# Interface edits in a minibinder against UPF0102 protein H0U67_09535

The target is the bacterial UPF0102 protein H0U67_09535, or possibly one domain of it.

Target sequence: MSGKVLGDRGEEIAARHLEVQGWTILHRNFRVGHREIDLVVRRDEVVAFVEVKTRAGLGYGHPLEAVTRRKRREIQQVASTWLDRHGHPSDLYRFDAIAVLLPAGGPPVVEHVEDAWRVGF

The site comprises one face of a target helix, the neighboring strands and loops, and the C-terminal tail. The binder is a helical protein of 65 residues.

Starting binder sequence: MLSEKEREFFAKMQRAEITFYGGPGDEYPSPEEIRRFKAQLRREIFEFVRENPSPELLPEFAYLL

A model of the two together, with the target as the first chain:
């Protein structure tokens, strides 16, 4: 499975997970220039900017790799544009990460880390 | 539970942080710029809380103090 096909499948699984948890998908692959946010979702007054990391593998337990400082800055830059275009005065914001593991034999494993990082830490 | 006014103020502070740290062109603000930004946020928080006393609001800002 190519990296693009793997990533697309992982993003669809993450989106479904979020919908089951009561989130509404506002945007998929929201882009500004060469940068994008994988999913922008809302539940009540909370807007989450979500990074999806997909892995294929045979291993037990995977460490959810921390979103790198450079990637966090890129996401925050795109989020700043999103706020300017779509934000409401009472929206609360957070940055989440979802790891999707696609083992060779078995169902997808989804790990959702709420508040995966805070701006400026 | 935060009131709508308190929630909007908290959201305003989040917007200010996202904009400051997500600014174009600069990979990270300098230590001096961060110090000045945090001082300004603290002043705005102090002014808001003085006019809108709320035991529920101060814990929401503890991460800035």
């Amino acid at each position: 499975m190519s990296g693009k096909v793997l990533g697309d499948r992982g993003e669809e699984i993450a989106a479904r997970h979020l919908e089951v948890q009561g989130w509404t998908i506002l945007h998929r692959n929201f882009r500004v220039g060469h940068r994008e946010i994988d999913l922008v979702v809302r539940r009540d007054e909370v807007v989450a900017f979500v990074e999806v990391k997909t892995r294929a593998g045979l291993g037990y337990g995977h460490p959810l790799e921390a979103v790198t400082r450079r990637k966090r800055r890129e996401i925050q830059q795109v989020a700043s544009t999103w706020l300017d275009r779509h934000g409401h005065p009472s929206d609360l914001y957070r940055f989440d990460a979802i790891a999707v593991l696609l083992p060779a034999g078995g169902p997808p494993v989804v790990e959702h880390v709420e508040d995966a990082w805070r701006v400026g830490f | 539970m935060l009131s709508e006014k308190e929630r909007e103020f908290f959201a305003k502070m989040q917007r200010a942080e996202i904009t400051f740290y997500g600014g174009p062109g600069d990979e990270y603000p300098s230590p001096e710029e961060i110090r000045r930004f945090k001082a300004q946020l603290r002043r705005e928080i102090f002014e808001f809380v003085r006019e809108n006393p709320s035991p529920e609001l101060l814990p929401e800002f503890a991460y800035l103090l």

All structures and outcomes here reflect a computational model's assessment of the interface, and none is measured. Each mutant is made from, and compared with, the best design so far, called the baseline. Residues belong to the binder unless assigned to the target.

## R15V/Y28D/Y63R

R15 in helix 1 rests on target L83 and Y93, loop residue Y28 grazes target R69, R73 and G120, and Y63 in helix 3 meets target R118 and F121. The mutant ranks far lower. No reliable complex is predicted, so the cause is unresolved, although valine may be too short to replace R15.

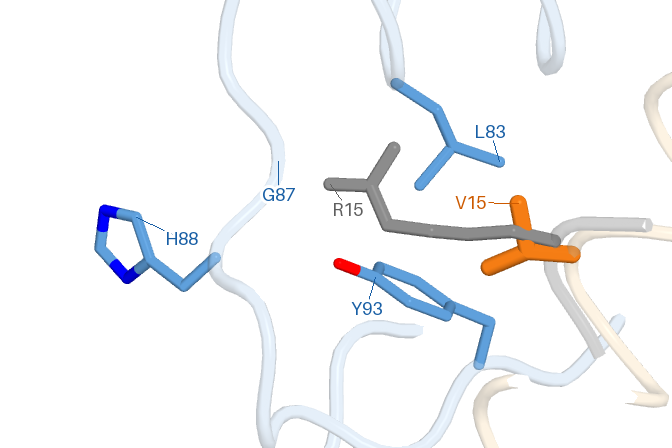
R15V near target L83 and Y93, with the old side chain gray, the new one orange and target residues blue. The close-ups each come from a single predicted structure, whose polar contacts are dashed; the description keeps to bonds found in a majority of the models.

## R7Y/Y63S

R7 in helix 1 lies against target E45 and L92, and Y63 against target R118 and F121. Predicted binding is reduced. Y7 keeps both partners and adds a hydrogen bond to the target S90 backbone, while S63 offers only a backbone hydrogen bond to target R118. Lost aromatic packing may outweigh these gains.

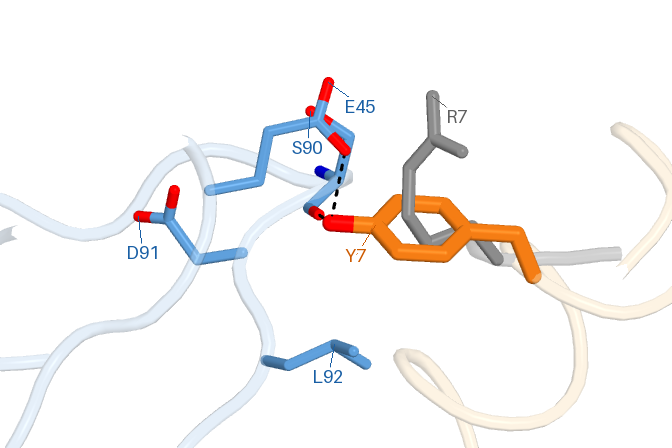
R7Y beside target E45, S90 and L92.

## Y21P/G22S/Y63A

Near the end of helix 1, Y21 covers target V119 and G120 and bonds through its backbone to target R73. G22 skims target Q76 and Q77, and Y63 contacts the target's tail. The mutant comes out behind in the prediction. The new residues make little contact, and G23 loses its bond to target Q77, though I18 and K38 gain contacts. Removing both rings, or distorting the helix with proline, could be responsible.

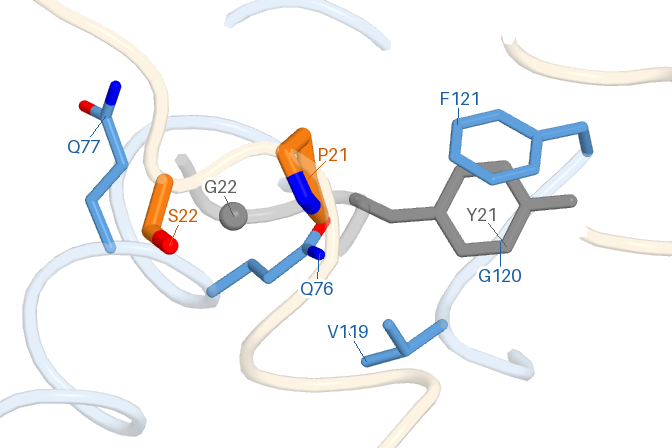
Y21P/G22S near target Q76, Q77, V119 and G120.

## E17M/Y63F

E17 in helix 1 only brushes target V119, while Y63 sits on target R118 and F121. The pair is predicted to be tolerated, and the baseline stands. M17 settles against target V119 and F63 keeps both partners, suggesting that the tyrosine hydroxyl is dispensable.

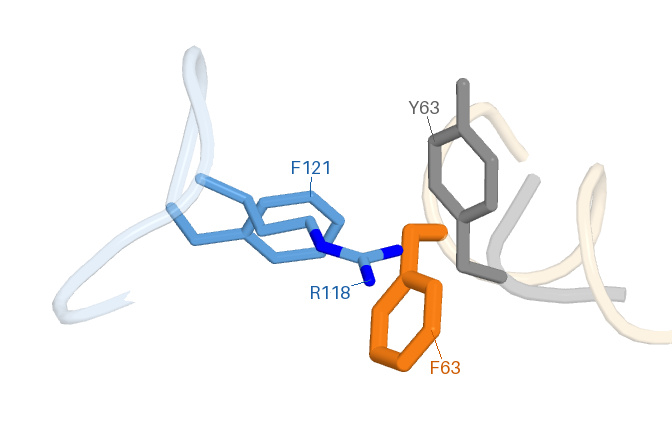
Y63F beside target R118 and F121.

## Y28V

Y28 makes marginal contact with target R69, R73 and G120. Predicted binding is essentially unchanged, and the edit is not kept. Valine leans on target R73, so the ring apparently contributes little that a smaller side chain cannot.

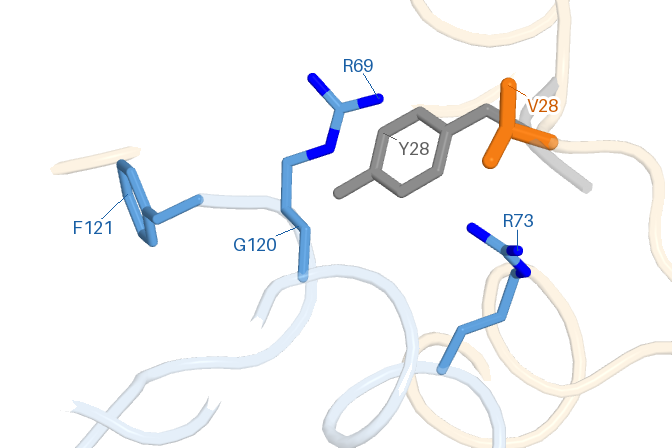
Y28V near target R69, R73 and G120.

## A11L/R15G/E27S

In helix 1, A11 touches target S90 and R15 touches target L83 and Y93. In the loop, the E27 backbone bonds to target R73. The combination is predicted to be severely damaging, and the binder cannot be placed with confidence. Glycine removes packing and may weaken the helix, while leucine could crowd the target.

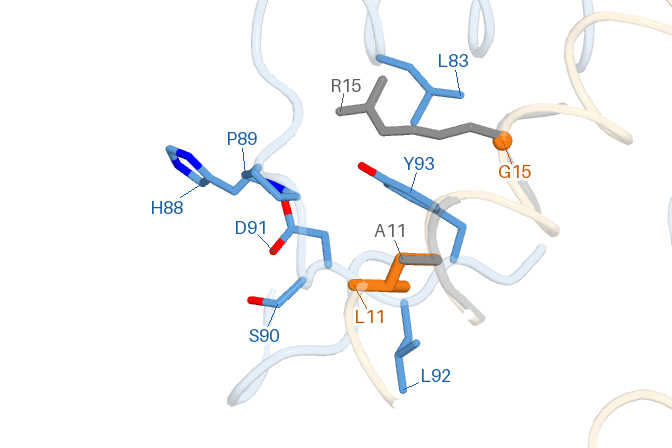
A11L/R15G laid onto the earlier design's pose, near target L83, S90 and Y93.

## G23R

G23, in the loop after helix 1, forms a backbone hydrogen bond to target Q77. The mutant ranks higher and becomes the baseline. R23 makes the same bond, so its contacts do not explain the gain. Replacing flexible glycine may steady the loop.

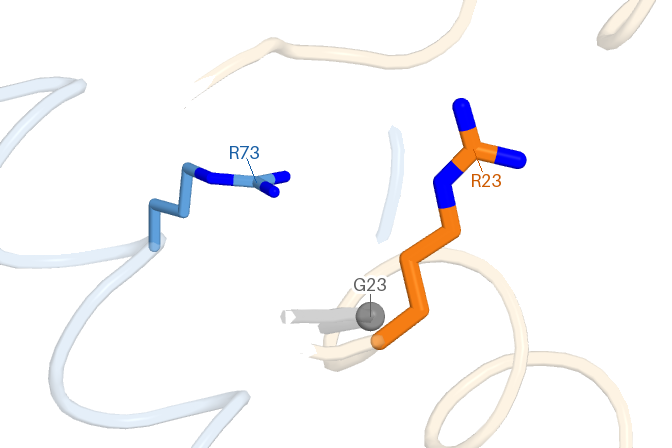
G23R near target R73.

## E8Q

E8 in helix 1 rests against target S90. The mutant ranks about level with the baseline and is not adopted. Q8 hydrogen-bonds to that serine, perhaps gaining little because water competes for such polar groups.

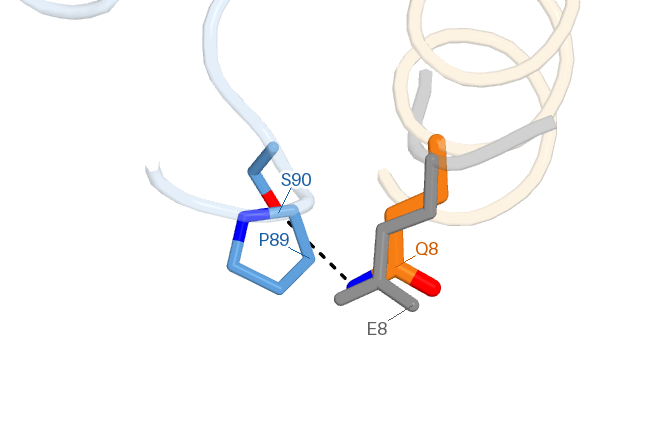
E8Q beside target P89 and S90.

## F10Y/A11F/R15M

Along helix 1, F10 contacts target L92 and A11 contacts target S90. R15 now lies across target L83, P89 and Y93 and hydrogen-bonds to the backbone of that proline. Predicted binding is sharply reduced, with no dependable arrangement of the complex. Methionine cannot donate arginine's hydrogen bond, and phenylalanine may not fit at position 11, but neither effect is isolated.

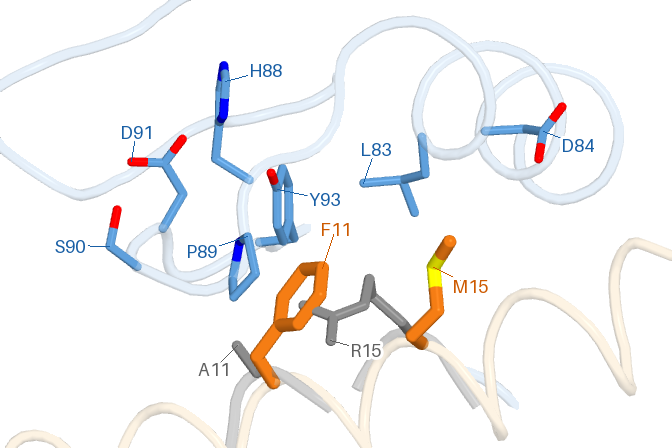
A11F/R15M near target L83, P89, S90 and Y93.

## R7K/E8Q/I18T

R7 meets target E45 and L92, and E8 meets target S90. I18 in helix 1 occupies a largely hydrophobic patch formed by target A79, S80, L83, Y93 and F95. The mutant falls far behind in the prediction and yields no trustworthy complex. Since E8Q alone is tolerated, suspicion falls on placing small, polar threonine in that patch, though R7K may contribute.

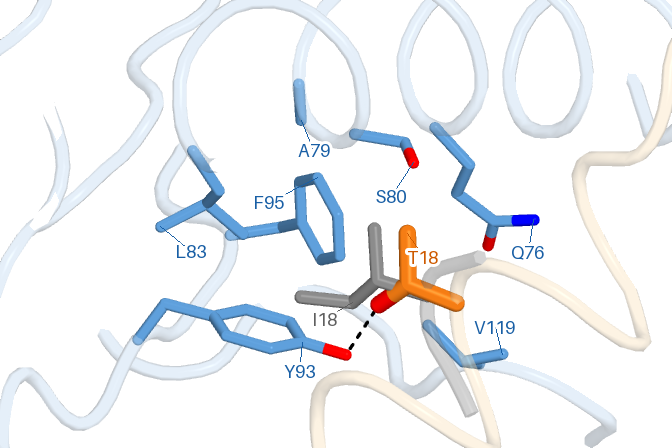
I18T among target A79, L83, Y93 and F95.

## I18V

I18 spans the same patch, from the target helix to target Y93 and F95. Shortening it by one carbon is predicted to be highly damaging. V18 no longer reaches target Y93, and R15 loses both its contact with that tyrosine and its bond to target P89. Hydrophobic character alone seems insufficient: the side chain probably has to fill the space.

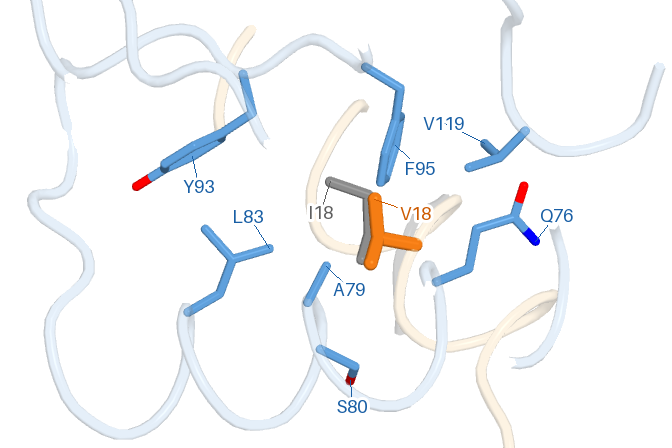
I18V among target A79, L83, Y93 and F95.

## A11K/E27D/Y63F

A11 abuts target S90, the E27 backbone bonds to target R73, and Y63 lies on target R118 and F121. The mutant ranks lower. D27 and F63 preserve their contacts, and K11 gains a salt bridge to target E45 and a bond to the target S90 backbone. However, R7 and E8 lose their packing, suggesting that lysine displaces its neighbors.

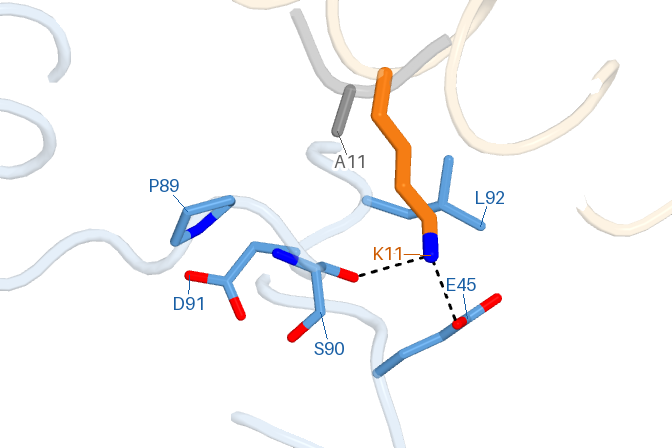
A11K beside target E45, S90, D91 and L92.

## Y21N/G22R

Y21 covers target V119 and G120, while G22 lightly touches target Q76, Q77 and S80. Predicted binding is reduced. The binder shifts, bringing N21 onto target F121, and R22 makes only glancing contact. R7, E8 and R23 each lose an interaction, so the original pair may help set the position of helix 1.

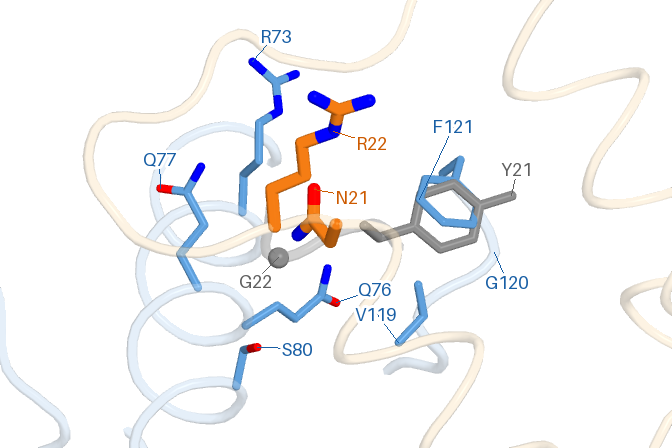
Y21N/G22R near target Q77, S80, V119 and F121.

## G22Y/R23H/P24Q

G22 and loop residue P24 graze target Q77, to which the R23 backbone is hydrogen-bonded. The mutant ranks much lower. Y22 presses on target Q77, while H23 and Q24 make no lasting contact. Helix 1 contacts also rearrange, with I18 losing target F95 and R15 switching its bond from target P89 to H88. Bulk at position 22 may push the helix aside, though the edits are not separated.

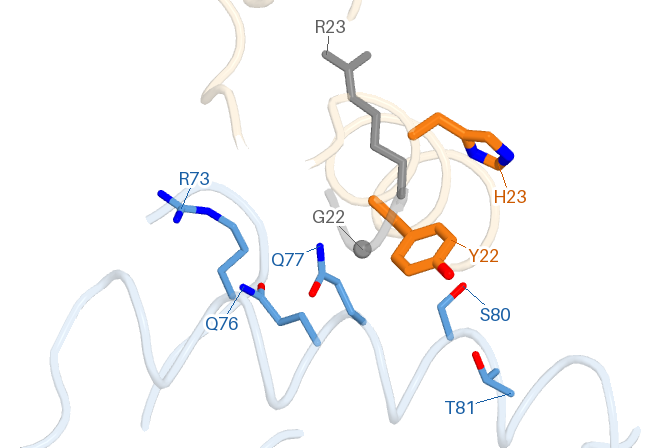
G22Y/R23H near target R73, Q76, Q77 and S80.

## F10I/T19R

F10 lies on target L92, and T19, further along helix 1, scarcely reaches target S80 and L83. The mutant comes out ahead in the prediction, and both edits enter the baseline. I10 retains target L92, R19 forms a salt bridge with target D84, and R7 gains one with target E45. Charge pairing is a plausible reason, although F10I may share the credit.

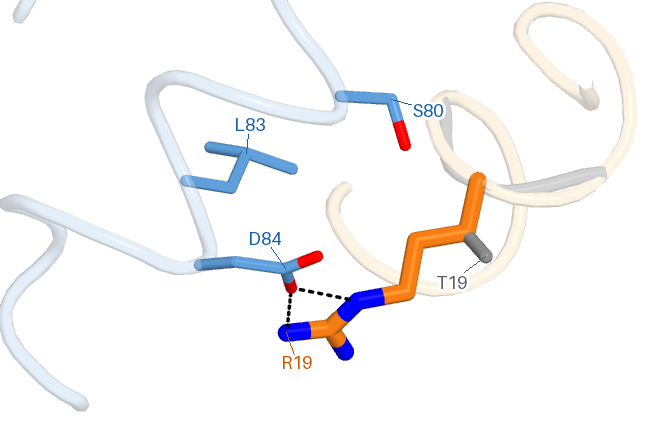
T19R beside target S80, L83 and D84.

## Q14Y/P29D

Q14 in helix 1 contacts target L92 and Y93 and hydrogen-bonds to the latter's backbone. Loop residue P29 has no stable partner. Predicted binding is greatly reduced. Y14 keeps the packing and reaches target R118 but loses the hydrogen bond, while D29 pairs with target R73. The new salt bridge apparently cannot offset losing glutamine's bond, proline's rigidity, or both.

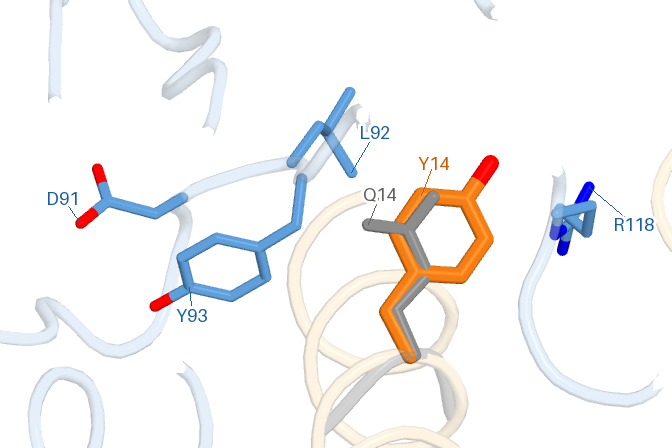
Q14Y beside target L92, Y93 and R118.

## R23L/E27L

R23 and E27 bond through their backbones to target Q77 and R73, respectively. The edits are predicted to be tolerated but are not carried forward. Both bonds disappear, as does one from G25 to target Q77, while Y28 gains packing on target R73. These loop bonds therefore seem replaceable in this background.

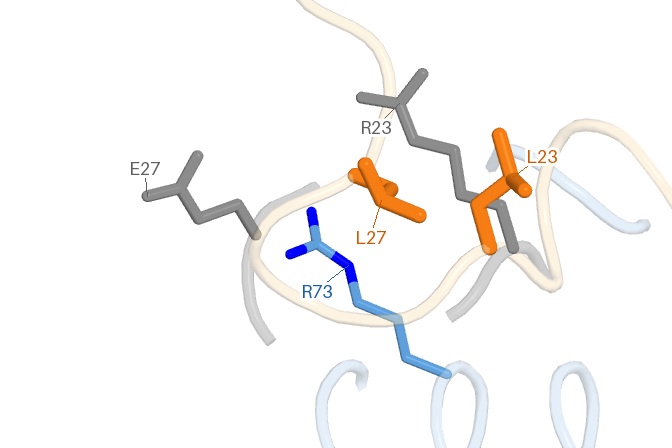
R23L/E27L near target R73.

## R19L

R19 forms the salt bridge with target D84. The mutant ranks lower. L19 rests on target S80 instead, R7 loses its bridge to target E45, and R15 lets go of target P89. This single edit supports the inference that arginine's charge and reach matter here.

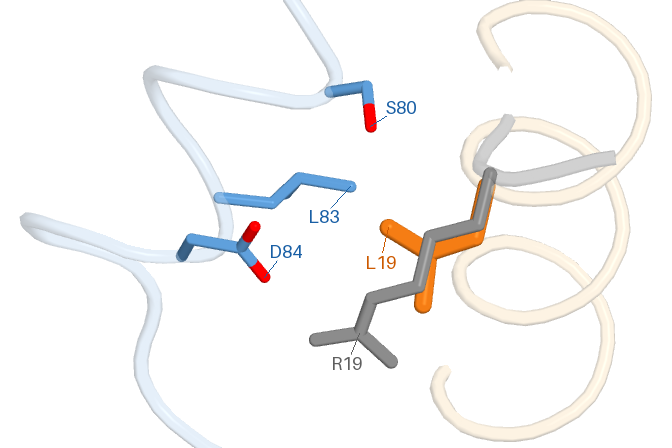
R19L beside target S80, L83 and D84.

## E8L/Y28E/E60L

E8 touches target S90, Y28 brushes target R73 and G120, and E60 in helix 3 has no consistent target contact. The combination is predicted to be advantageous and becomes the baseline. L8 keeps target S90, E28 forms a salt bridge with target R69, and L60 still lacks a steady partner. An acidic side chain likely suits this arginine-bearing part of the target, though the leucines may also help.

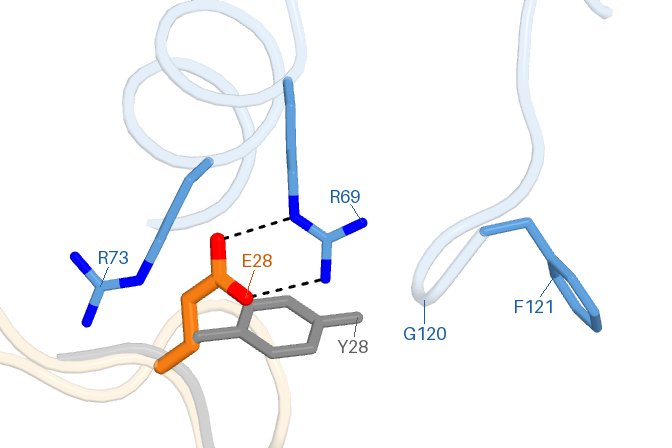
Y28E near target R69 and R73.

## Final design and what the target favors

The best design carries E8L/F10I/T19R/G23R/Y28E/E60L. It ranks far higher than the start, and its interface is predicted with confidence.

Final binder sequence: MLSEKERLFIAKMQRAEIRFYGRPGDEEPSPEEIRRFKAQLRREIFEFVRENPSPELLPLFAYLL

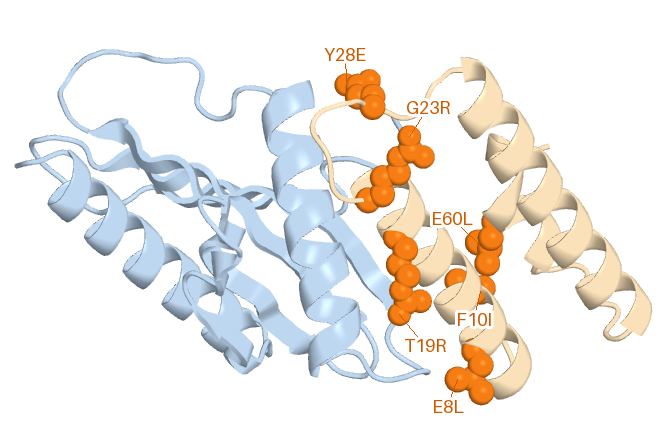
The final complex, with the target pale blue, the binder pale orange and side chains that differ from the start as orange spheres.

The predictions favor an interface carried by helix 1. Single edits give the clearest support to isoleucine at position 18, filling the patch around target L83, Y93 and F95, and to arginine at 19, opposite target D84. Combined edits suggest keeping Q14 and R15, which hydrogen-bond to the target backbone at Y93 and P89, and small residues at positions 11 and 22.

Around this core, the predictions appear to favor aromatic rings at 21 and 63 against the target's tail and an acidic residue at 28 near target R69. Arginine ranks above glycine at 23, although leucine is tolerated there alongside E27L. Positions 8 and 10 accept more than one kind of side chain.

The changes to avoid are shortening I18, replacing R19 with a nonpolar residue and, less certainly, adding bulk at 11 or 22 or giving up the bonds made by Q14 and R15. In these predictions, a new contact does not reliably compensate for disturbing the existing fit of helix 1.